Our target is a bacterial multi-ubiquitin domain-containing protein, or possibly one domain of it. Its binding site combines hydrophobic side chains on strands, an acidic loop, and a stretch of loop near the C-terminus that offers backbone hydrogen bonds.

Here is the target: MSNEHAKNGNDFTPIIIDNKPYKAPKSPMTGSELRALAVPPIASDYELWLEMPGDDDDKIADNQAVELKPGMHFYSVLGQINPGASDGTL

And here is our starting minibinder, 90 residues long: DNRLDIEIREDPENPNRLFVRMRAREGSKGFRRMNAFFERLSRLHETTPMKLSAYLVPDGDDAVLDVDVTFTRREDKDDLERYARELKAQ

Co-folded model of the target and the binder:
């Protein structure tokens, strides 16, 4: 039985997340789906951002659909590190 | 927009403690530079004895990174402070 979804090979959109290449299996993809594509998956306490060459970068909401183009570069932004430990545990 | 405002403050009662505040327009090139600093600090936390509390907080169109770190070793505090001053001079 032939795989009709891959008529001339595997279709994917090559993208970059946190400086690593990934094969996006469909377009569009939501922020949640992009987080899950990363290895390891991007945890919910990180923000997901899309680099924009001539403008300010776009913050990608979990339910926001992104039309993927080859070479799109996403990055994660850490919200905090170890809150509340600096003074109370010396 | 490559603006990244950096304030560096020491604790007069603890020479191993450093406070760093950074401000940039969210999604700007300055914001990418701020995130690069934050990622480096996060990786340093994995390998270097320290107590660290850091928050990335929105303020209007800006993102503000607040860092409160106390190093076990003075030379590690001095190294991070020098790095922050180098960024400030750019």
């Amino acid at each position: 039985m032939s795989n009709e979804h891959a008529k001339n090979g595997n279709d994917f959109t090559p993208i970059i997340i946190d400086n690593k290449p990934y094969k996006a299996p469909k377009s569009p993809m939501t922020g949640s789906e992009l987080r899950a594509l990363a290895v390891p998956p991007i945890a919910s306490d990180y923000e997901l951002w899309l680099e924009m060459p001539g403008d300010d970068d776009d913050k990608i909401a979990d339910n926001q659909a992104v039309e993927l183009k080859p070479g799109m570069h996403f990055y994660s932004v850490l919200g905090q590190i170890n809150p509340g430990a600096s003074d109370g545990t010396l | 927009d490559n603006r990244l405002d950096i304030e560096i403050r020491e604790d007069p009662e603890n020479p191993n403690r450093l406070f760093v505040r950074m401000r940039a327009r969210e999604g700007s090139k300055g914001f990418r530079r701020m995130n690069a600093f934050f990622e480096r600090l996060s990786r340093l936390h994995e390998t270097t004895p320290m107590k660290l509390s850091a928050y990335l907080v929105p303020d209007g169109d800006d993102a503000v990174l607040d860092v409160d770190v106390t190093f076990t070793r003075r030379e590690d505090k001095d190294d991070l402070e020098r790095y922050a001053r180098e960024l400030k001079a750019q």

The binder's first helix lies against target residues Ser76 to Ile81, its third strand pairs with the target's Gly79 and Ile81, and its arginines meet the target's Asp56 and Asp57. Every structure and outcome here is computed rather than measured. Each trial edits the best design so far, which we'll call the parent.

## Trial 1: E26V and S28K

With E26V and S28K installed, we expect a far weaker binder than the parent. In the parent's loop, Glu26 rests against target Trp49, close to the like charge of target Glu47, while Ser28 grazes target Asp56. Valine removes that repulsion and lysine offers a complementary charge, yet no reliable bound arrangement emerges. We can't tell which edit is responsible.

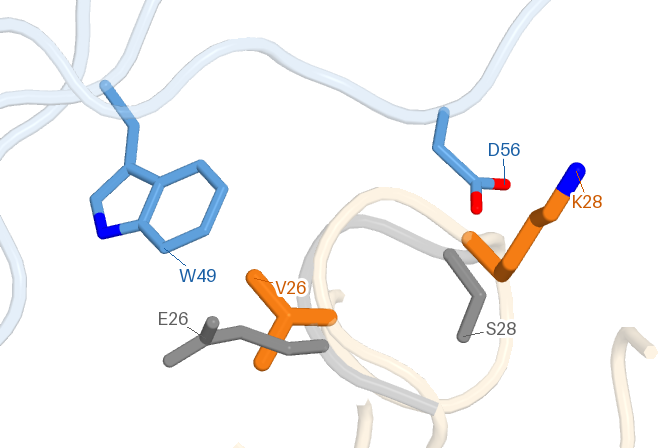
E26V and S28K laid onto the parent's pose near target Trp49 and Asp56, with old side chains gray, new ones orange and target residues blue. Dashes in these pictures mark polar contacts in a single prediction; a bond that most other predictions lack is treated as absent in the text.

## Trial 2: R17A and L56F

Now take the binder carrying R17A and L56F, which is predicted to badly underperform the parent. Binder Arg17, on the second strand, has no lasting target contact, but Leu56, on the third, sits against target Gly79 and bonds to it backbone to backbone. The variant has no dependable placement. A rigid ring may crowd that close approach, though losing the arginine could also matter.

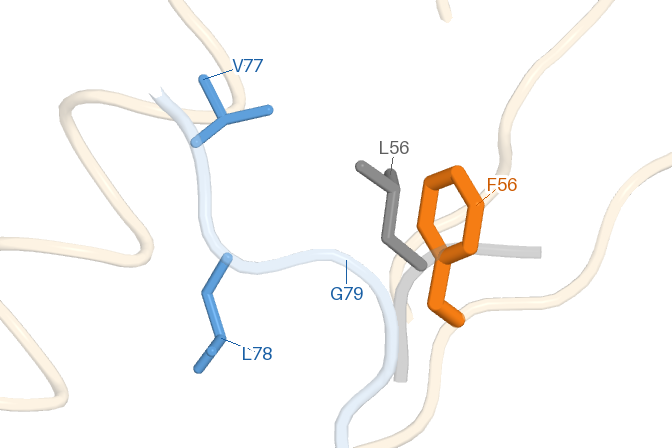
L56F beside target Val77, Leu78 and Gly79.

## Trial 3: G27D and L56M

The summary for G27D and L56M: a large predicted setback. The binder's loop residue Gly27 shares a backbone hydrogen bond with target Asp57. Aspartate restricts that backbone and brings negative charge to an acidic patch, while methionine reshapes the side chain against target Gly79. Either might explain why the complex becomes uncertain.

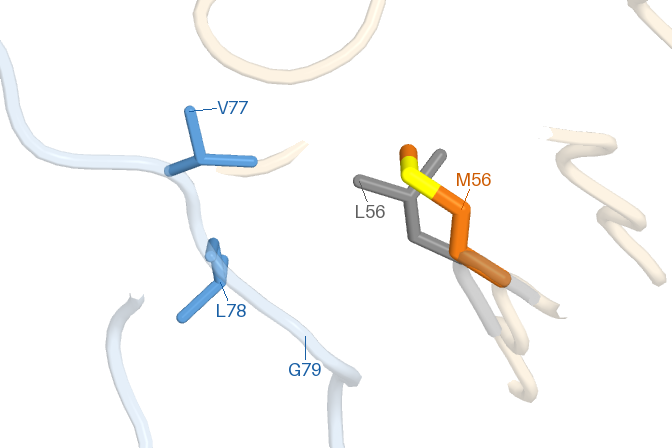
L56M laid onto the parent's pose, with target Val77, Leu78 and Gly79.

## Trial 4: A54K and D68E

The binder bearing A54K and D68E is modelled to engage the target far less tightly than the parent. Binder Ala54, on the third strand, pairs its backbone with target Ile81; binder Asp68, on the fourth, makes no consistent contact. Perhaps a long, charged lysine fits poorly there, but we have neither a trustworthy pose nor that edit in isolation.

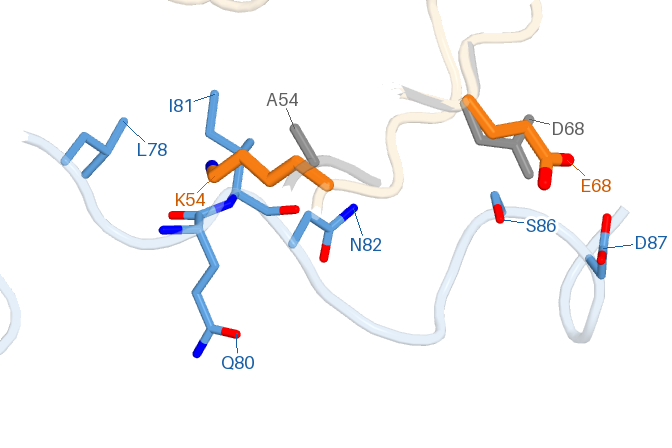
A54K and D68E laid onto the parent's pose, with target Gln80, Ile81, Asn82 and Asp87.

## Trial 5: Y55R

The Y55R edit seems to hurt predicted binding severely. On the binder's third strand, Tyr55 lies against target Pro83, a familiar pairing of aromatic ring and proline. With arginine, the binder can't be placed with confidence, suggesting that a long, positive side chain suits this spot poorly.

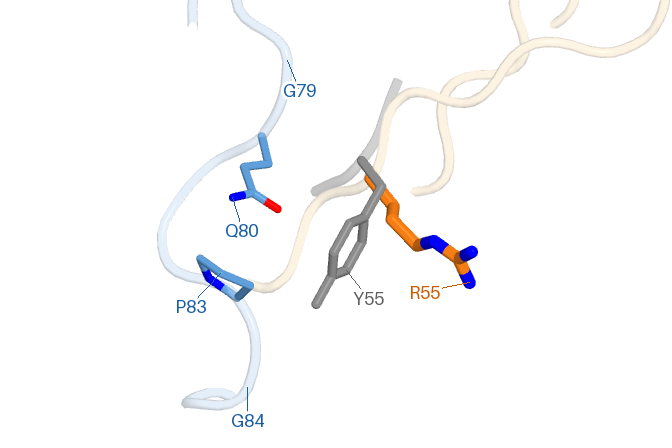
Y55R laid onto the parent's pose, with target Gln80, Pro83 and Gly84.

## Trial 6: S42H

With S42H installed, the prediction is an inferior binder. Ser42, on the binder's first helix, only brushes target Leu78 and Ile81. The larger histidine settles against Leu78, and binder Ala54 gains packing with Ile81. Those contacts look useful, so they don't explain the loss.

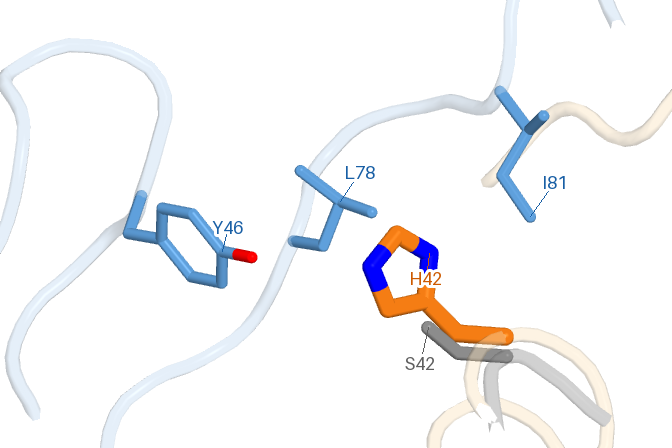
S42H with target Tyr46, Leu78 and Ile81.

## Trial 7: F38Y and K51R

Here we have the binder carrying F38Y and K51R, which roughly matches the parent in computed binding. On the binder's helix, Phe38 covers target Leu78 through Ile81. Tyrosine keeps most of that packing and adds hydrogen bonds to the target backbone at Gly79, Gln80 and Ile81. The cost of burying its hydroxyl may offset them. On the third strand, K51R trades a glancing contact with target Ala85 for one with Asp87. We keep the parent.

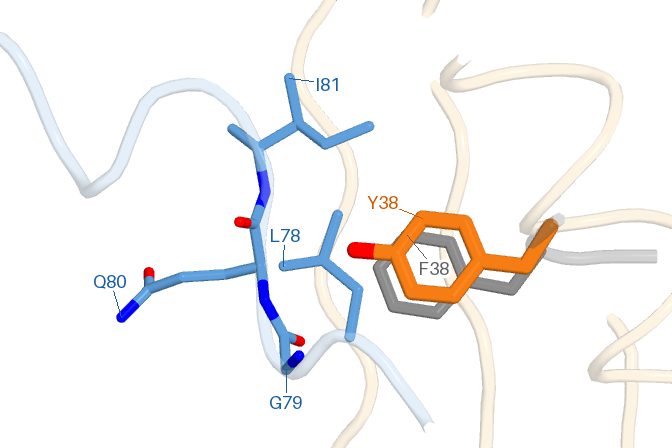
F38Y with target Leu78, Gly79, Gln80 and Ile81.

## Trial 8: L56W

Our summary for L56W: a major setback in predicted binding. Binder Leu56 fits against target Gly79, whereas tryptophan leaves no convincing complex. This edit stands alone, and phenylalanine and methionine both appear in losing pairs, so leucine's particular shape may support the backbone pairing.

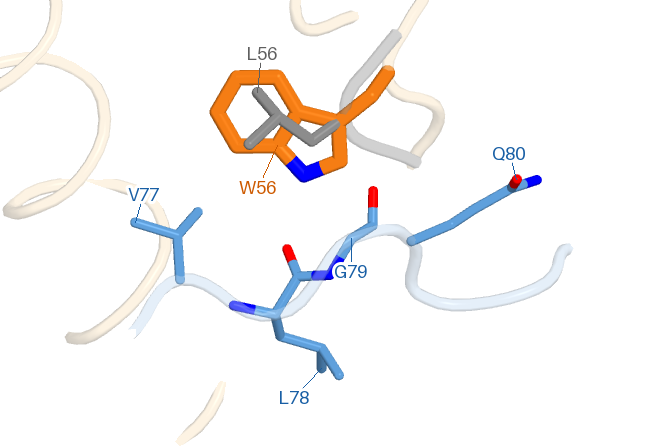
L56W beside target Val77 through Gln80.

## Trial 9: R32E and N35D

The binder bearing R32E and N35D is expected to hold the target far more loosely than the parent does. On the binder's helix, Arg32 forms a salt bridge with target Asp57, leans on Glu51 and bonds to the backbone of Met52. Binder Asn35 bonds to the backbone of target Ser76 and touches Val77. The variant finds no clear pose, plausibly because both edits replace hydrogen-bond donors with negative charges, one facing an acidic loop.

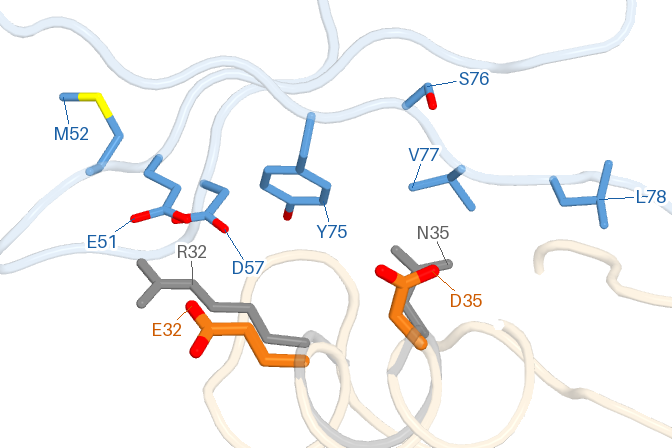
R32E and N35D laid onto the parent's pose, with target Glu51, Met52, Asp57, Ser76 and Val77.

## Trial 10: D68L

The D68L edit appears to do great harm to modelled binding. Asp68, on the binder's fourth strand, has no stable target contact, yet leucine leaves the binding mode unresolved. The contacts don't explain this; an effect on the binder's own fold is one possibility.

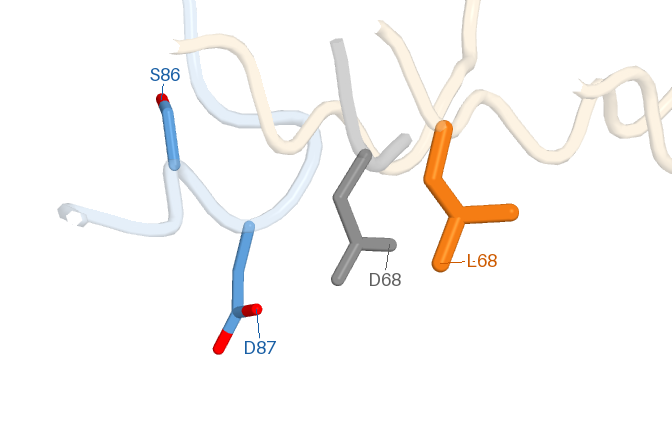
D68L with target Ser86 and Asp87.

## Trial 11: E26K and K51T

With E26K and K51T in place, we expect a much poorer binder. Lysine at binder position 26 could in principle attract target Glu47, and binder Lys51 only skims target Ala85, but no credible pose results. Both trials replacing binder Glu26 fare badly, hinting that its fit against target Trp49 matters, although neither isolates it.

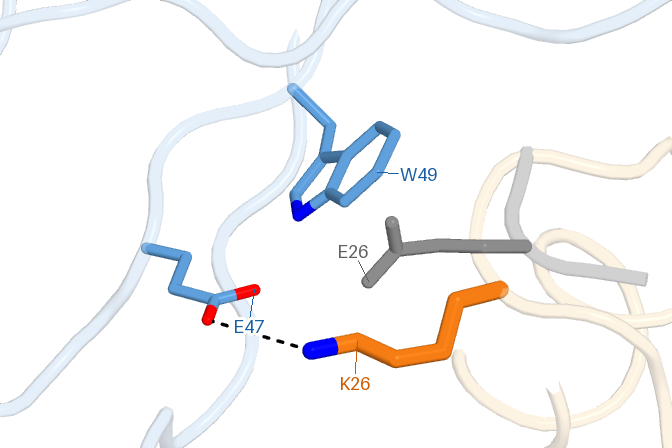
E26K with target Glu47 and Trp49.

## Trial 12: R17E and L52Y

Consider the binder carrying R17E and L52Y, which falls far short of the parent in predicted binding. Leu52, on the binder's third strand, makes a hydrophobic contact with target Ile81, and tyrosine may be too bulky there. The charge reversal at binder position 17, which has no regular target partner, could act indirectly. We have no reliable complex to settle it.

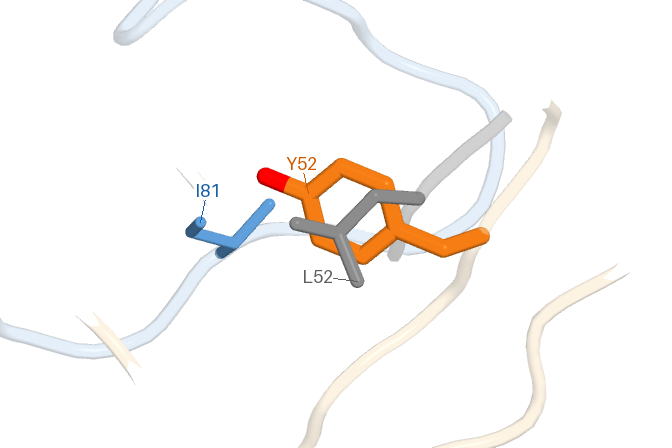
L52Y beside target Ile81.

## Trial 13: E39L

The summary for E39L: a predicted improvement. On the binder's first helix, Glu39 just reaches target Ser76. Leucine lightly touches target Tyr46, Ser76 and Leu78. These contacts are faint, so the gain may come from replacing a charge beside a largely hydrophobic patch. This design becomes the parent.

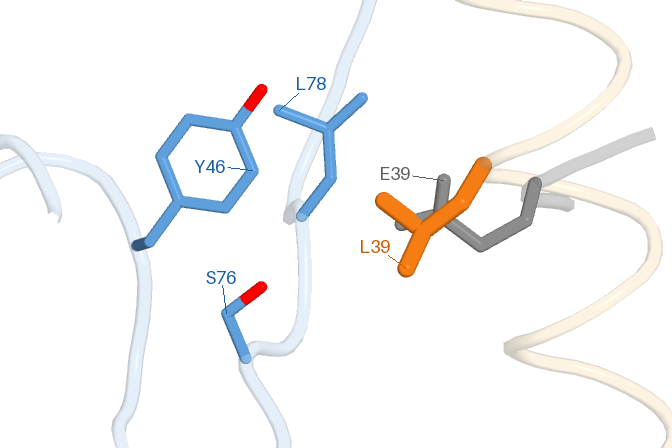
E39L with target Tyr46, Ser76 and Leu78.

## Trial 14: S42H and Y55Q

The binder bearing S42H and Y55Q is computed to engage the target more tightly than its parent. Binder His42 packs against target Leu78 and Ile81, which serine hardly reaches. Binder Gln55 keeps the contact with target Pro83 but loses a hydrogen bond that tyrosine makes, in this parent, to the backbone of target Gly84. Binder Ser53 also gains contact with target Ala85.

Remember that S42H alone loses ground in the starting design. The difference could lie in Gln55, in having Leu39 a helical turn away, or in both. We carry both edits forward.

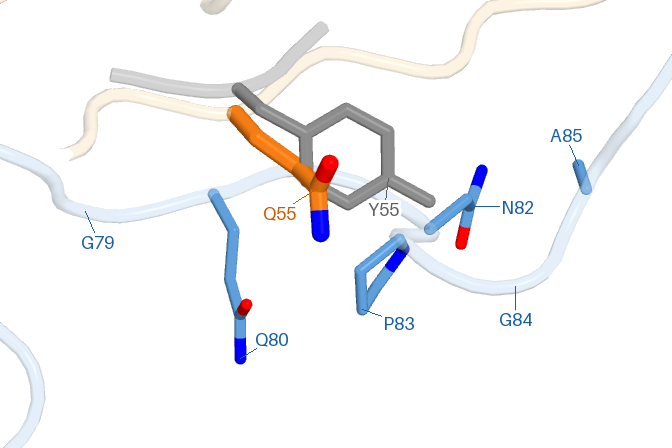
Y55Q with target Gln80, Pro83, Gly84 and Ala85.

## Trial 15: F38M and E46Q

Together, F38M and E46Q seem to help predicted binding. On the binder's helix, Met38 retains phenylalanine's packing with target Leu78, Gln80 and Ile81, but gives up Gly79. Binder Ala54 gains packing with target Ile81, while binder Asp1 and Arg25 lose their contacts with target Asp55. Flexible methionine may follow this surface better. Farther along the helix, E46Q removes a negative charge and might contribute too, although neither side chain holds a target contact. Both edits join the parent.

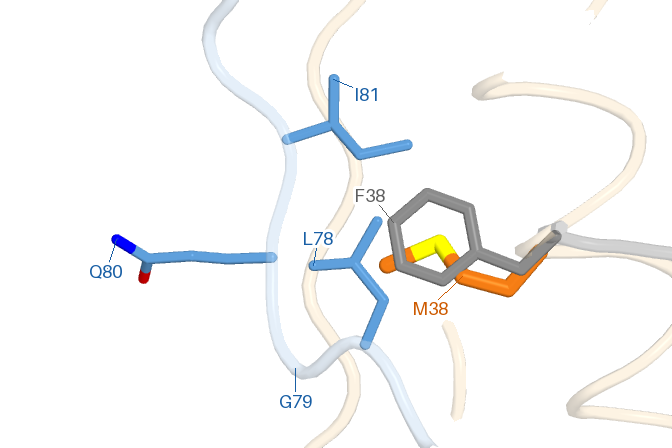
F38M with target Leu78 through Ile81.

## Trial 16: N35Y and L52W

With N35Y and L52W installed, the prediction is a far inferior binder. Large rings replace binder Asn35, which bonds to the backbone of target Ser76, and binder Leu52, which rests on target Ile81. Crowding at either site could explain the lack of a well-defined complex. The parent stays.

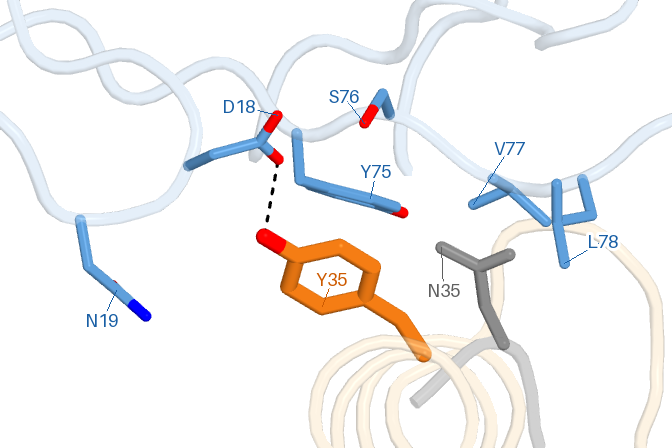
N35Y with target Tyr75, Ser76, Val77 and Leu78.

## What this target wants

Our best design carries F38M, E39L, S42H, E46Q and Y55Q. It is predicted to bind far better than the start, with a confidently modelled interface.

Here is its sequence: DNRLDIEIREDPENPNRLFVRMRAREGSKGFRRMNAFMLRLHRLHQTTPMKLSAQLVPDGDDAVLDVDVTFTRREDKDDLERYARELKAQ

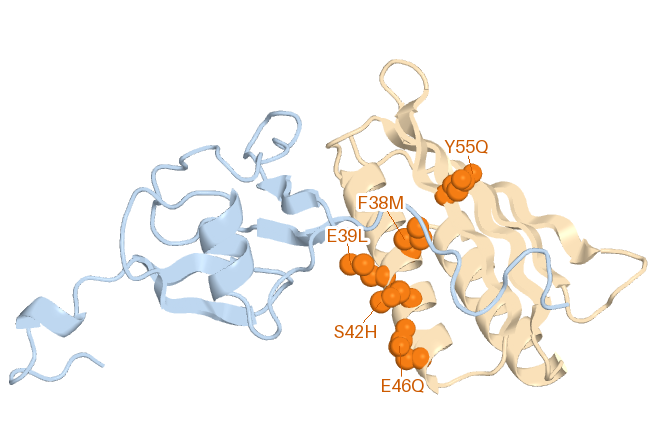
The final complex, with the target pale blue, the binder pale orange and side chains that differ from the start as orange spheres.

The predictions favor a binder that pairs backbones with the target, through binder Ala54 and Leu56 to target Ile81 and Gly79, and through binder Gly27 to target Asp57. At the target's acidic loop, they favor keeping positive partners: binder Arg25 for Asp56, and binder Arg32 for Glu51 and Asp57. Binder Glu26 and Phe31 cover target Trp49, and binder Asn35 supplies a compact donor to the backbone of target Ser76.

Around target Leu78 and Ile81, the favored binder surface is moderately sized and hydrophobic, with Met38, Leu39 and Leu52. His42 and the neutral Gln46 and Gln55 accompany it, though of all the retained edits only E39L shows a gain on its own.

What should we avoid? The predictions most clearly disfavor tryptophan at binder position 56, arginine at 55 and leucine at 68. Paired edits also caution against acids at 27, 32 and 35, large rings at 35 and 52, lysine at 54, and replacing Glu26. Overall, they favor preserving the backbone pairing and salt bridges while tuning the packing beside them.